The target was a bacterial DUF1844 domain-containing protein.

Target sequence: MPRSLDFATFVLSLATSAQVHLGAIPSPATEEIEKNLPLAGQTIDILGILQEKTKGNLSQQEERLLTSVLYDLRMMFVDAKE

Starting nanobody, numbered sequentially along the chain: QVQLVESGGALVQPGGSLRLSCAASGFTFSISYMRWYRQAPGKEREWVAYIGANGIETSYEDSVKGRFTISRDDARNTVYLQMNSLKPEDTAVYYCAKVSFGPGGRLRHSWGQGTQVTVSS

In silico complex, binder last:
Amino acid sequence: MPRSLDFATFVLSLATSAQVHLGAIPSPATEEIEKNLPLAGQTIDILGILQEKTKGNLSQQEERLLTSVLYDLRMMFVDAKE
Amino acid sequence: QVQLVESGGALVQPGGSLRLSCAASGFTFSISYMRWYRQAPGKEREWVAYIGANGIETSYEDSVKGRFTISRDDARNTVYLQMNSLKPEDTAVYYCAKVSFGPGGRLRHSWGQGTQVTVSS
Repeated sequence: MPRSLDFATFVLSLATSAQVHLGAIPSPATEEIEKNLPLAGQTIDILGILQEKTKGNLSQQEERLLTSVLYDLRMMFVDAKE
Repeated sequence: QVQLVESGGALVQPGGSLRLSCAASGFTFSISYMRWYRQAPGKEREWVAYIGANGIETSYEDSVKGRFTISRDDARNTVYLQMNSLKPEDTAVYYCAKVSFGPGGRLRHSWGQGTQVTVSS
């Protein structure tokens, strides 16, 4: 029986949560755009910690995904502060 | 393919309790956002409760706060709605829904077929 959650899906779920808090997509709780930059920053920081703690232990595909996600989210965070 | 199957609906007296279950399959349940809705005869479907992927973030429609509790069991791929202090106005078909993001970041709902709750003397 395949696993219900893998690393890529976990990373993408956190990325989705960060996008909700950045106000890029609606909250699934309220169905409205709800910006919460402190929480967005916290979620992005969690992904950064994950990158550091998994150094040398990811497949090439997993490493590229996490790097790309962090880059995109950090750029969005800067834009959302302006 | 997303499948949601609700169960536990019944006829109960006012003041009674019921627990509804929604068995989920065809998607990664542990990272999914889940909701309960209800639809009374002749009325539009209305939101009742929400639970986030972590199981901690919950919210409720005002008329059910303090009476209904949403929960999830990720090991069983099941979401629950515990309904206490039931009133005749709670009579409805109750639907489980998976909330996901579609194209352009728009929310999408996947629905079960519903389970009938009737609160009557």

All structures and binding changes described here were predicted by a computational model, and none was measured.

The first mutant carried H109Y, in CDR3 of the nanobody, where the histidine formed a hydrogen bond with target E31. Predicted affinity increased over that of the starting design. Y109 also hydrogen-bonded to target E31, and nanobody F101 gained a contact with target P28. Tyrosine reaches farther than histidine, so its hydroxyl may have met the carboxylate at a better distance or angle. This mutant became the template, the design on which further substitutions were made and against which they were compared.

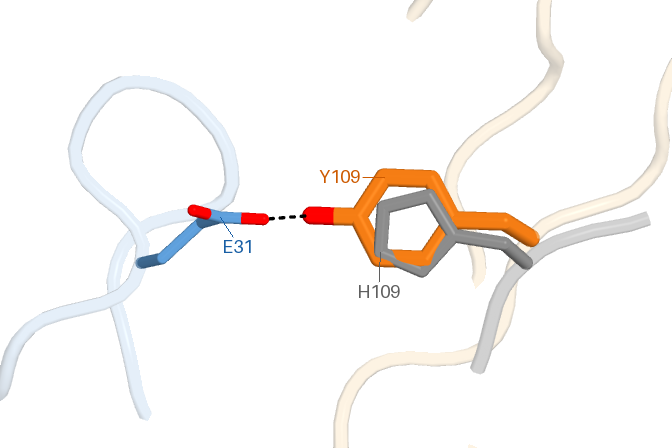
H109Y beside target E31, with the old side chain in gray, the new one in orange and the target in blue. In every panel, a dashed line is a polar contact in that particular model; the text follows the consensus of the predictions, so the two can differ.

I56S replaced a CDR2 isoleucine that had no consistent contact with the target. The mutant was predicted to bind much worse, and the template was kept. No reliable model of the complex emerged, and the contacts did not explain the loss. Possibly the hydrophobic side chain supported the shape of CDR2 in a way that a small, polar serine could not.

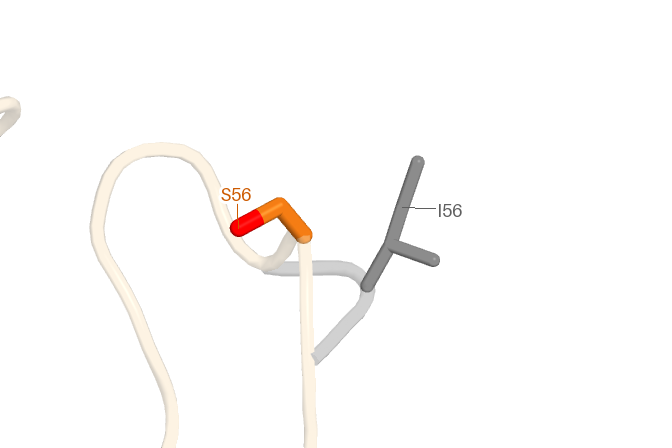
I56S overlaid on the template's pose, with no target residue near enough to show.

In CDR3, L107I altered a leucine that lay against target P26, P28 and E31. Predicted affinity decreased sharply, and the position of the nanobody on the target became uncertain. Leucine and isoleucine are equal in size and similarly hydrophobic, but isoleucine branches closer to the backbone. The result suggested that this target loop required a particular side-chain shape as well as a nonpolar surface.

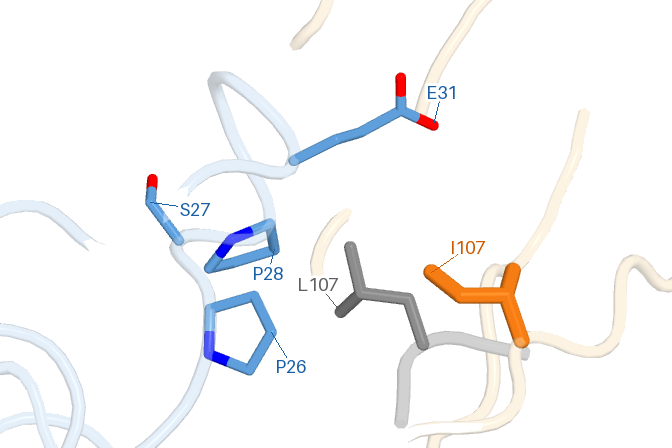
L107I on the template's pose, with target P26, S27, P28 and E31.

L107K exchanged the same leucine, with its contacts to target P26, P28 and E31, for lysine. This mutant was predicted to bind far worse than the template and gave no dependable bound structure. Although lysine could in principle pair with the target's glutamate, a flexible, charged chain was probably a poor substitute for leucine against the proline rings. L107 was retained.

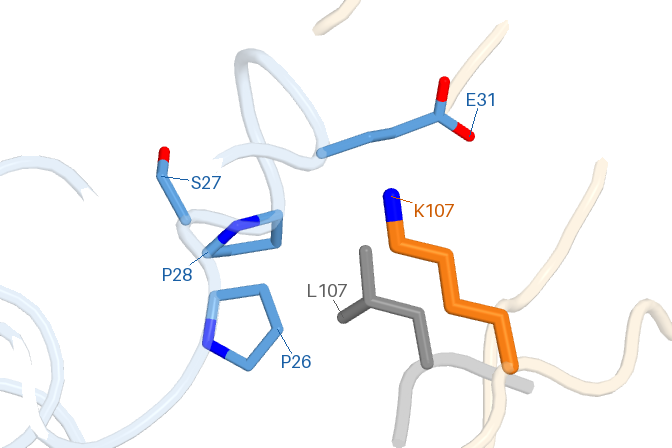
L107K superimposed on the template complex, near target P26, S27, P28 and E31.

The substitution G26T added a side chain to a CDR1 glycine that only grazed target R3. A large decrease in predicted affinity followed, so the glycine stayed. The threonine's contacts could not be assigned. Because glycine adopts backbone angles that are unfavorable for β-branched residues, distortion of CDR1 was a more plausible cause than the loss of so slight a contact.

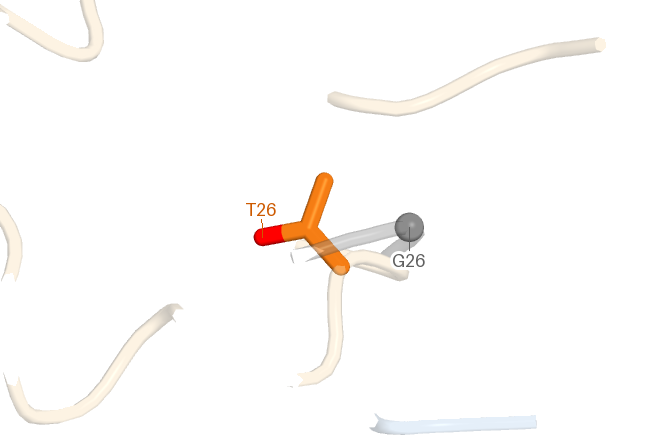
G26T placed on the template's pose, with no target residue within drawing distance.

R35W changed a CDR1 arginine that hydrogen-bonded to the backbone of target P28 and A29, rested against target E31 and formed a salt bridge with it. The mutant was predicted to bind much worse, and the model could not place it with confidence. Arginine offers a positive charge and several hydrogen-bond donors at the end of a flexible chain. A rigid, neutral indole presumably could not serve both the backbone carbonyls and the carboxylate.

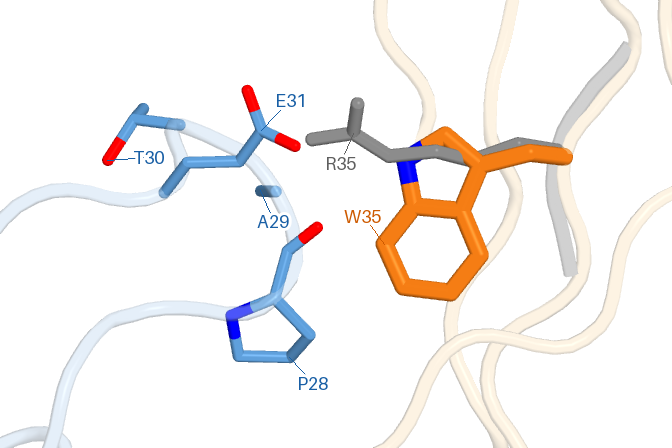
R35W overlaid on the template complex, beside target P28, A29, T30 and E31.

F27E put an acidic residue in place of a CDR1 phenylalanine that made marginal contact with target R3. Predicted affinity decreased greatly, and the template was unchanged. The predicted complex was too uncertain to show whether the glutamate paired with the target's arginine. Phenylalanine at this position often anchors CDR1 against the body of a nanobody, and a charged side chain may have loosened that anchor.

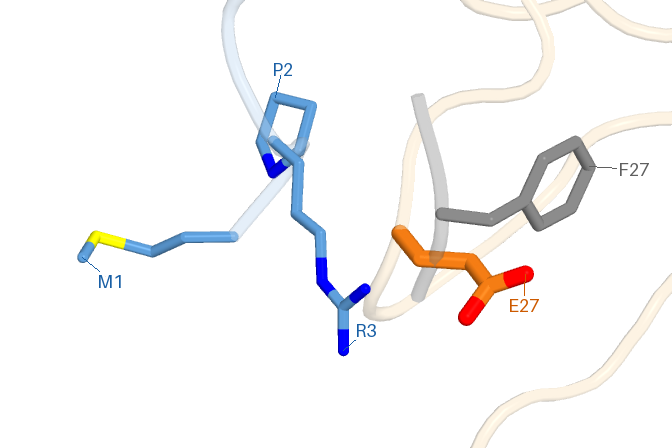
F27E on the template's pose, with target M1, P2 and R3.

Y109F removed the hydroxyl from the CDR3 tyrosine that hydrogen-bonded to target E31. The mutant was predicted to bind far worse, with no well-defined binding orientation. Phenylalanine preserves the aromatic ring but has no side-chain donor, so this comparison pointed to the hydroxyl, and probably its bond to the target's glutamate, as an important part of the tyrosine's contribution.

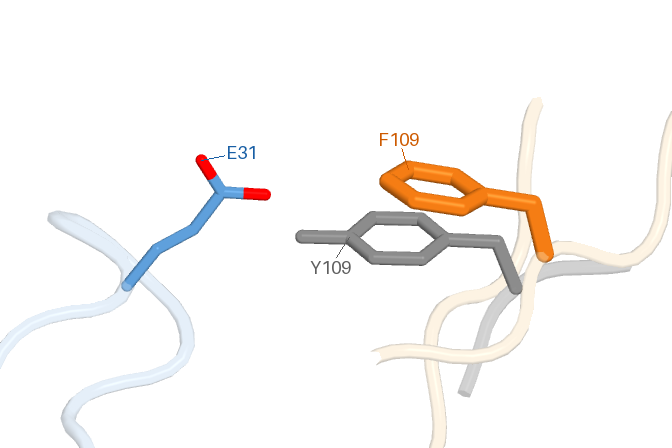
Y109F superimposed on the template complex, next to target E31.

In the template, I31 of CDR1 contacted target L5 and S13, and I31Y replaced it with tyrosine. Predicted affinity decreased steeply. No trustworthy contacts were available for the new residue, but its larger ring may have crowded the target helix bearing S13, where the compact isoleucine had fitted. The substitution was not carried forward.

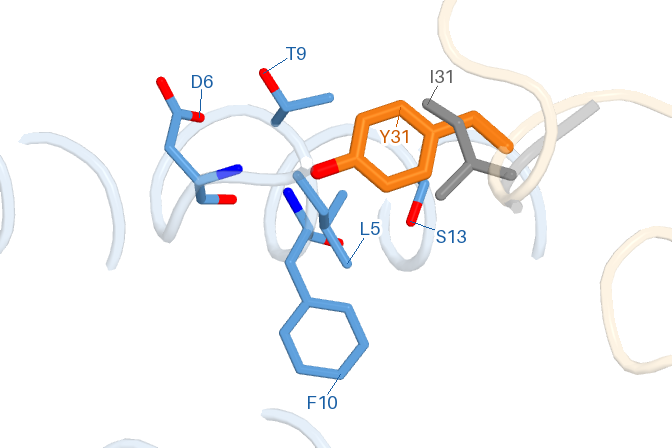
I31Y on the template's pose, among target L5, D6, T9, F10 and S13.

Y109D substituted aspartate for the nanobody tyrosine whose partner was target E31. This mutant was predicted to bind much worse than the template, and its placement on the target was unresolved. Aspartate is much shorter than tyrosine and, when ionized, cannot donate a hydrogen bond from its side chain. It probably lost the bond while also bringing a repulsive negative charge toward the glutamate.

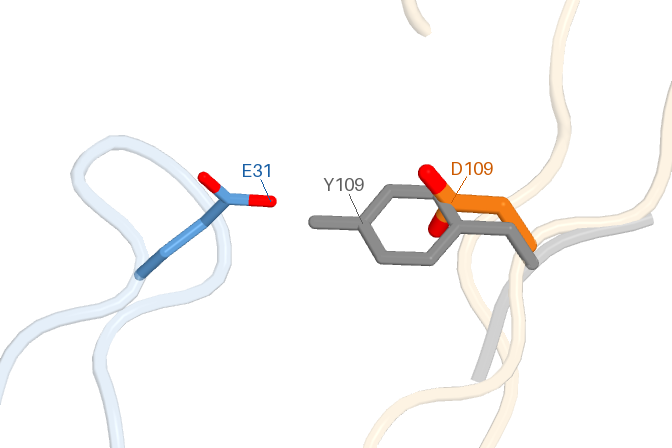
Y109D and target E31, shown on the template's pose.

With R35Q, glutamine took the place of the CDR1 arginine that engaged the backbone of target P28 and A29 and the side chain of target E31. The decrease in predicted affinity was large, and no convincing complex was obtained. Glutamine can donate hydrogen bonds, but it is shorter and uncharged. Together with R35W, this implied that the site depended on arginine's combination of reach, donors and charge. R35 remained in the template.

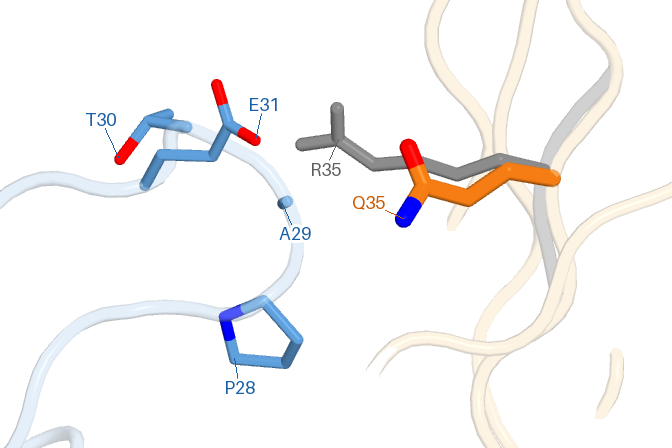
R35Q laid over the template complex, with target P28, A29, T30 and E31.

Y109W introduced a larger aromatic residue where the nanobody's tyrosine bonded to target E31. The mutant was predicted to bind far worse, and its interface could not be modelled reliably. Tryptophan does have a donor, but its ring nitrogen sits within a bulkier frame and may have been unable to face the carboxylate. The variants at this position together suggested a need for a well-positioned donor, best supplied by Y109, which was kept.

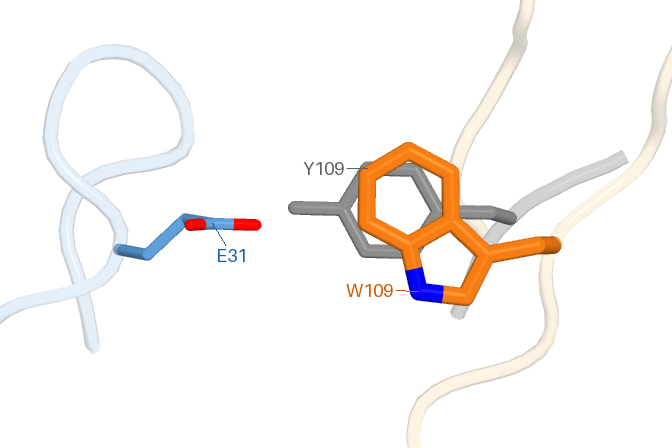
Y109W overlaid on the template's pose, near target E31.

S59A removed the hydroxyl of a CDR2 serine that lightly brushed target A29. Predicted affinity decreased sharply, and the model settled on no clear binding mode. Such a faint contact did not account for the size of the effect. The hydroxyl might have helped organize neighboring nanobody residues, although this was conjecture. The serine was retained.

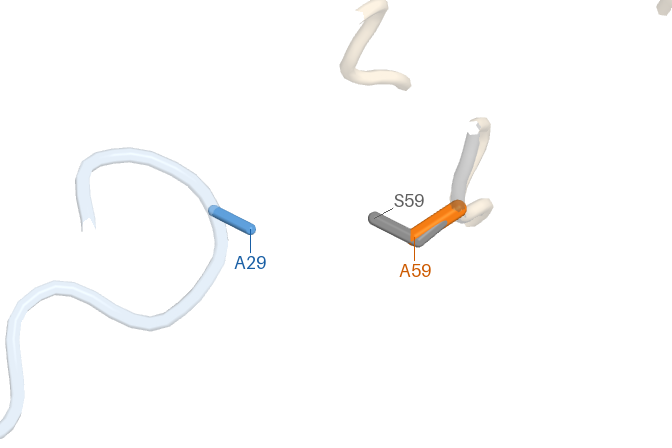
S59A on the template's pose, with target A29.

I31Q placed a polar amide at the CDR1 position where isoleucine touched target L5 and S13. This mutant was predicted to bind much worse, leaving the glutamine's contacts undetermined. Its flexible, polar side chain probably matched the target's leucine less well. Taken with I31Y, the result suggested a preference for a compact hydrophobic residue, and I31 stayed.

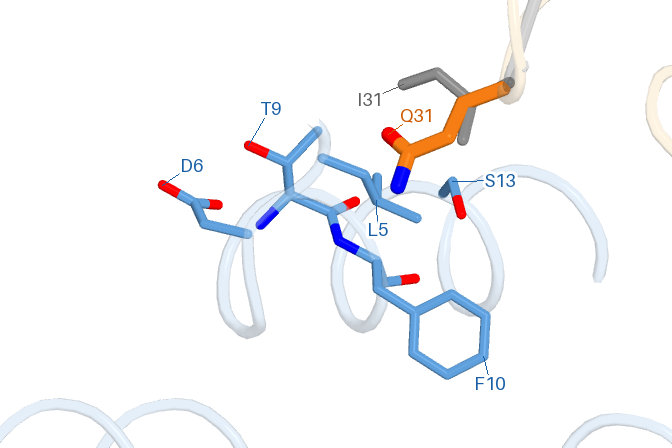
I31Q superimposed on the template complex, with target L5, D6, T9, F10 and S13.

Also in CDR1, Y33L replaced a tyrosine that rested on target P28. Predicted affinity decreased by a wide margin, and the substitution was set aside. The mutant yielded no reliable bound arrangement. Aromatic faces pack favorably against proline rings, and leucine, though hydrophobic, likely lacked the flat surface and reach to do the same.

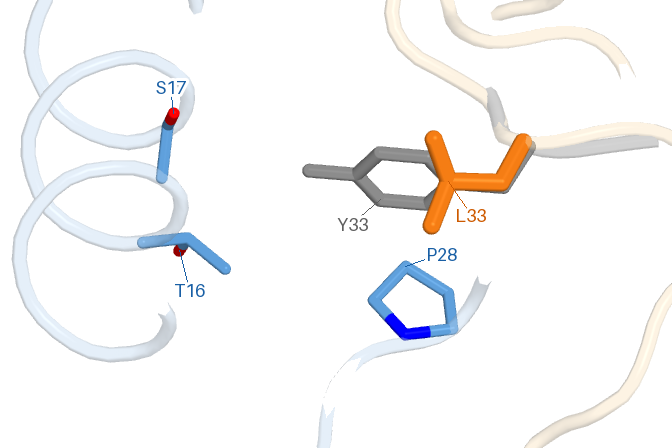
Y33L on the template's pose, beside target T16, S17 and P28.

F27W enlarged the CDR1 phenylalanine that lay at the edge of contact with target R3. The mutant was predicted to bind far worse and could not be positioned with any certainty. Neither a charged residue nor a larger aromatic one had been tolerated here, which was consistent with F27 filling a closely fitted space within the nanobody. Its slight target contact explained neither result, and the template kept the phenylalanine.

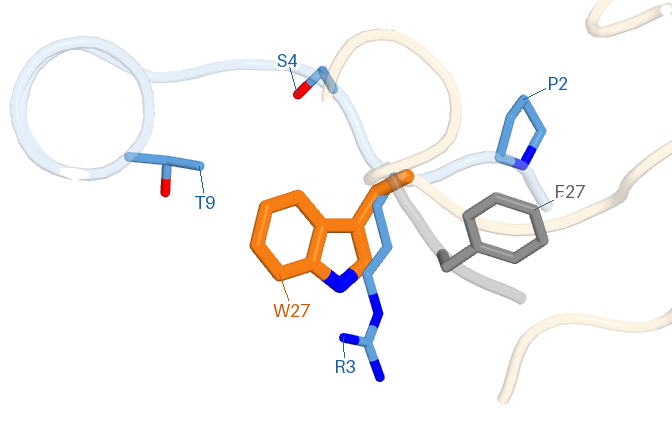
F27W overlaid on the template complex, with target P2, R3, S4 and T9.

Y50I changed a CDR2 tyrosine that lay against target P28 and A29. There was a large decrease in predicted affinity, so Y50 was retained. The new interface was too uncertain to interpret. As with Y33L, an aliphatic side chain had replaced an aromatic ring beside target P28, and the shorter, branched residue probably covered less of the loop.

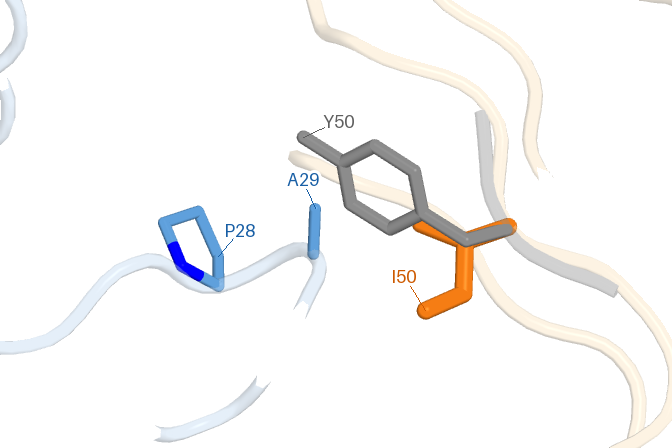
Y50I on the template's pose, next to target P28 and A29.

A53P introduced proline at a CDR2 alanine that made no persistent contact with the target. The mutant was predicted to bind better. P53 made no persistent contact either, so direct interactions did not explain the gain. Proline restricts backbone rotation and may have steadied CDR2 in a conformation suited to binding. The mutant, carrying A53P/H109Y, became the new template.

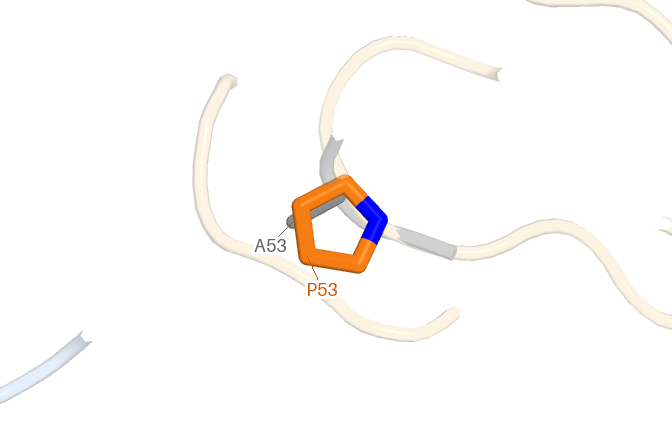
A53P in close-up, with no target residue near enough to appear.

At the adjacent CDR2 position, N54F replaced an asparagine that likewise had no stable contact with the target. Predicted affinity increased relative to the A53P/H109Y template. F54 packed against target L5 and F10, and burial of these nonpolar side chains by the phenyl ring was the likely source of the gain. The substitution was kept, although it was tested only in the presence of P53 and any dependence on that proline remained unknown.

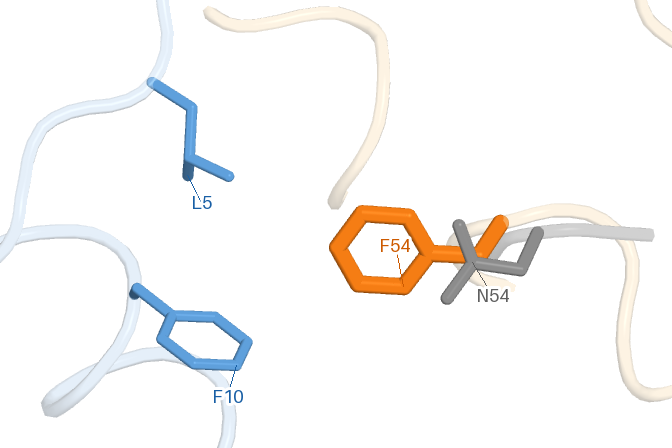
N54F in close-up, with target L5 and F10.

The best design overall was A53P/N54F/H109Y. It was predicted to bind far better than the starting nanobody, and its interface was modelled with confidence.

Final sequence: QVQLVESGGALVQPGGSLRLSCAASGFTFSISYMRWYRQAPGKEREWVAYIGPFGIETSYEDSVKGRFTISRDDARNTVYLQMNSLKPEDTAVYYCAKVSFGPGGRLRYSWGQGTQVTVSS

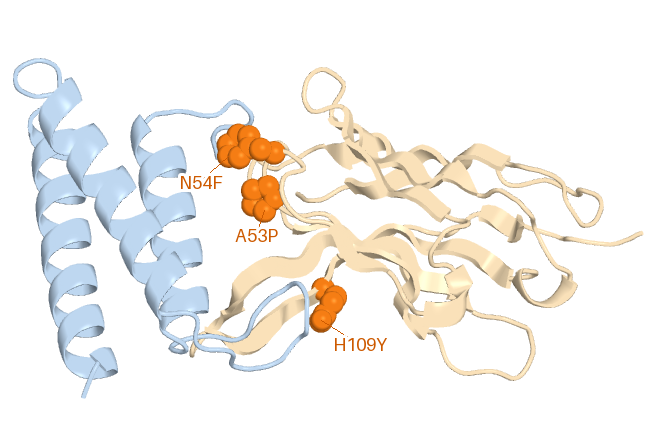
The whole final complex, with the target in pale blue, the nanobody in pale orange and the side chains introduced by A53P/N54F/H109Y as orange spheres.

The predictions favored a binder that surrounded the target loop from I25 to E31 with closely fitted nonpolar side chains and well-placed hydrogen-bond donors. Target P28 lay at the center, contacted by nanobody Y33, Y50, V99, F101 and L107. Among the residues compared, tyrosine was preferred at positions 33 and 50 and leucine at 107. The polar side of the loop called for arginine at nanobody position 35, which bonded to the target backbone and paired with target E31, and for tyrosine at 109, whose hydroxyl reached the same glutamate.

Near the target's N terminus, the predictions favored packing against L5, T9, F10 and S13, supplied by nanobody T28, a compact isoleucine at 31 and an aromatic phenylalanine at 54. Proline was preferred to alanine at 53, perhaps for its effect on loop shape. Nanobody T28, V99 and F101 were never varied, so their roles rested on modelled contacts alone.

The changes to avoid, according to the predictions, were those that removed or displaced a donor or positive charge near target E31, put an acid beside it, traded the aromatic rings around target P28 for aliphatic chains, or altered the shape or polarity of nanobody I31 and L107. Little or no target contact did not make a position safe to change: the predictions also favored keeping nanobody G26, F27, I56 and S59, possibly because they supported the binding loops.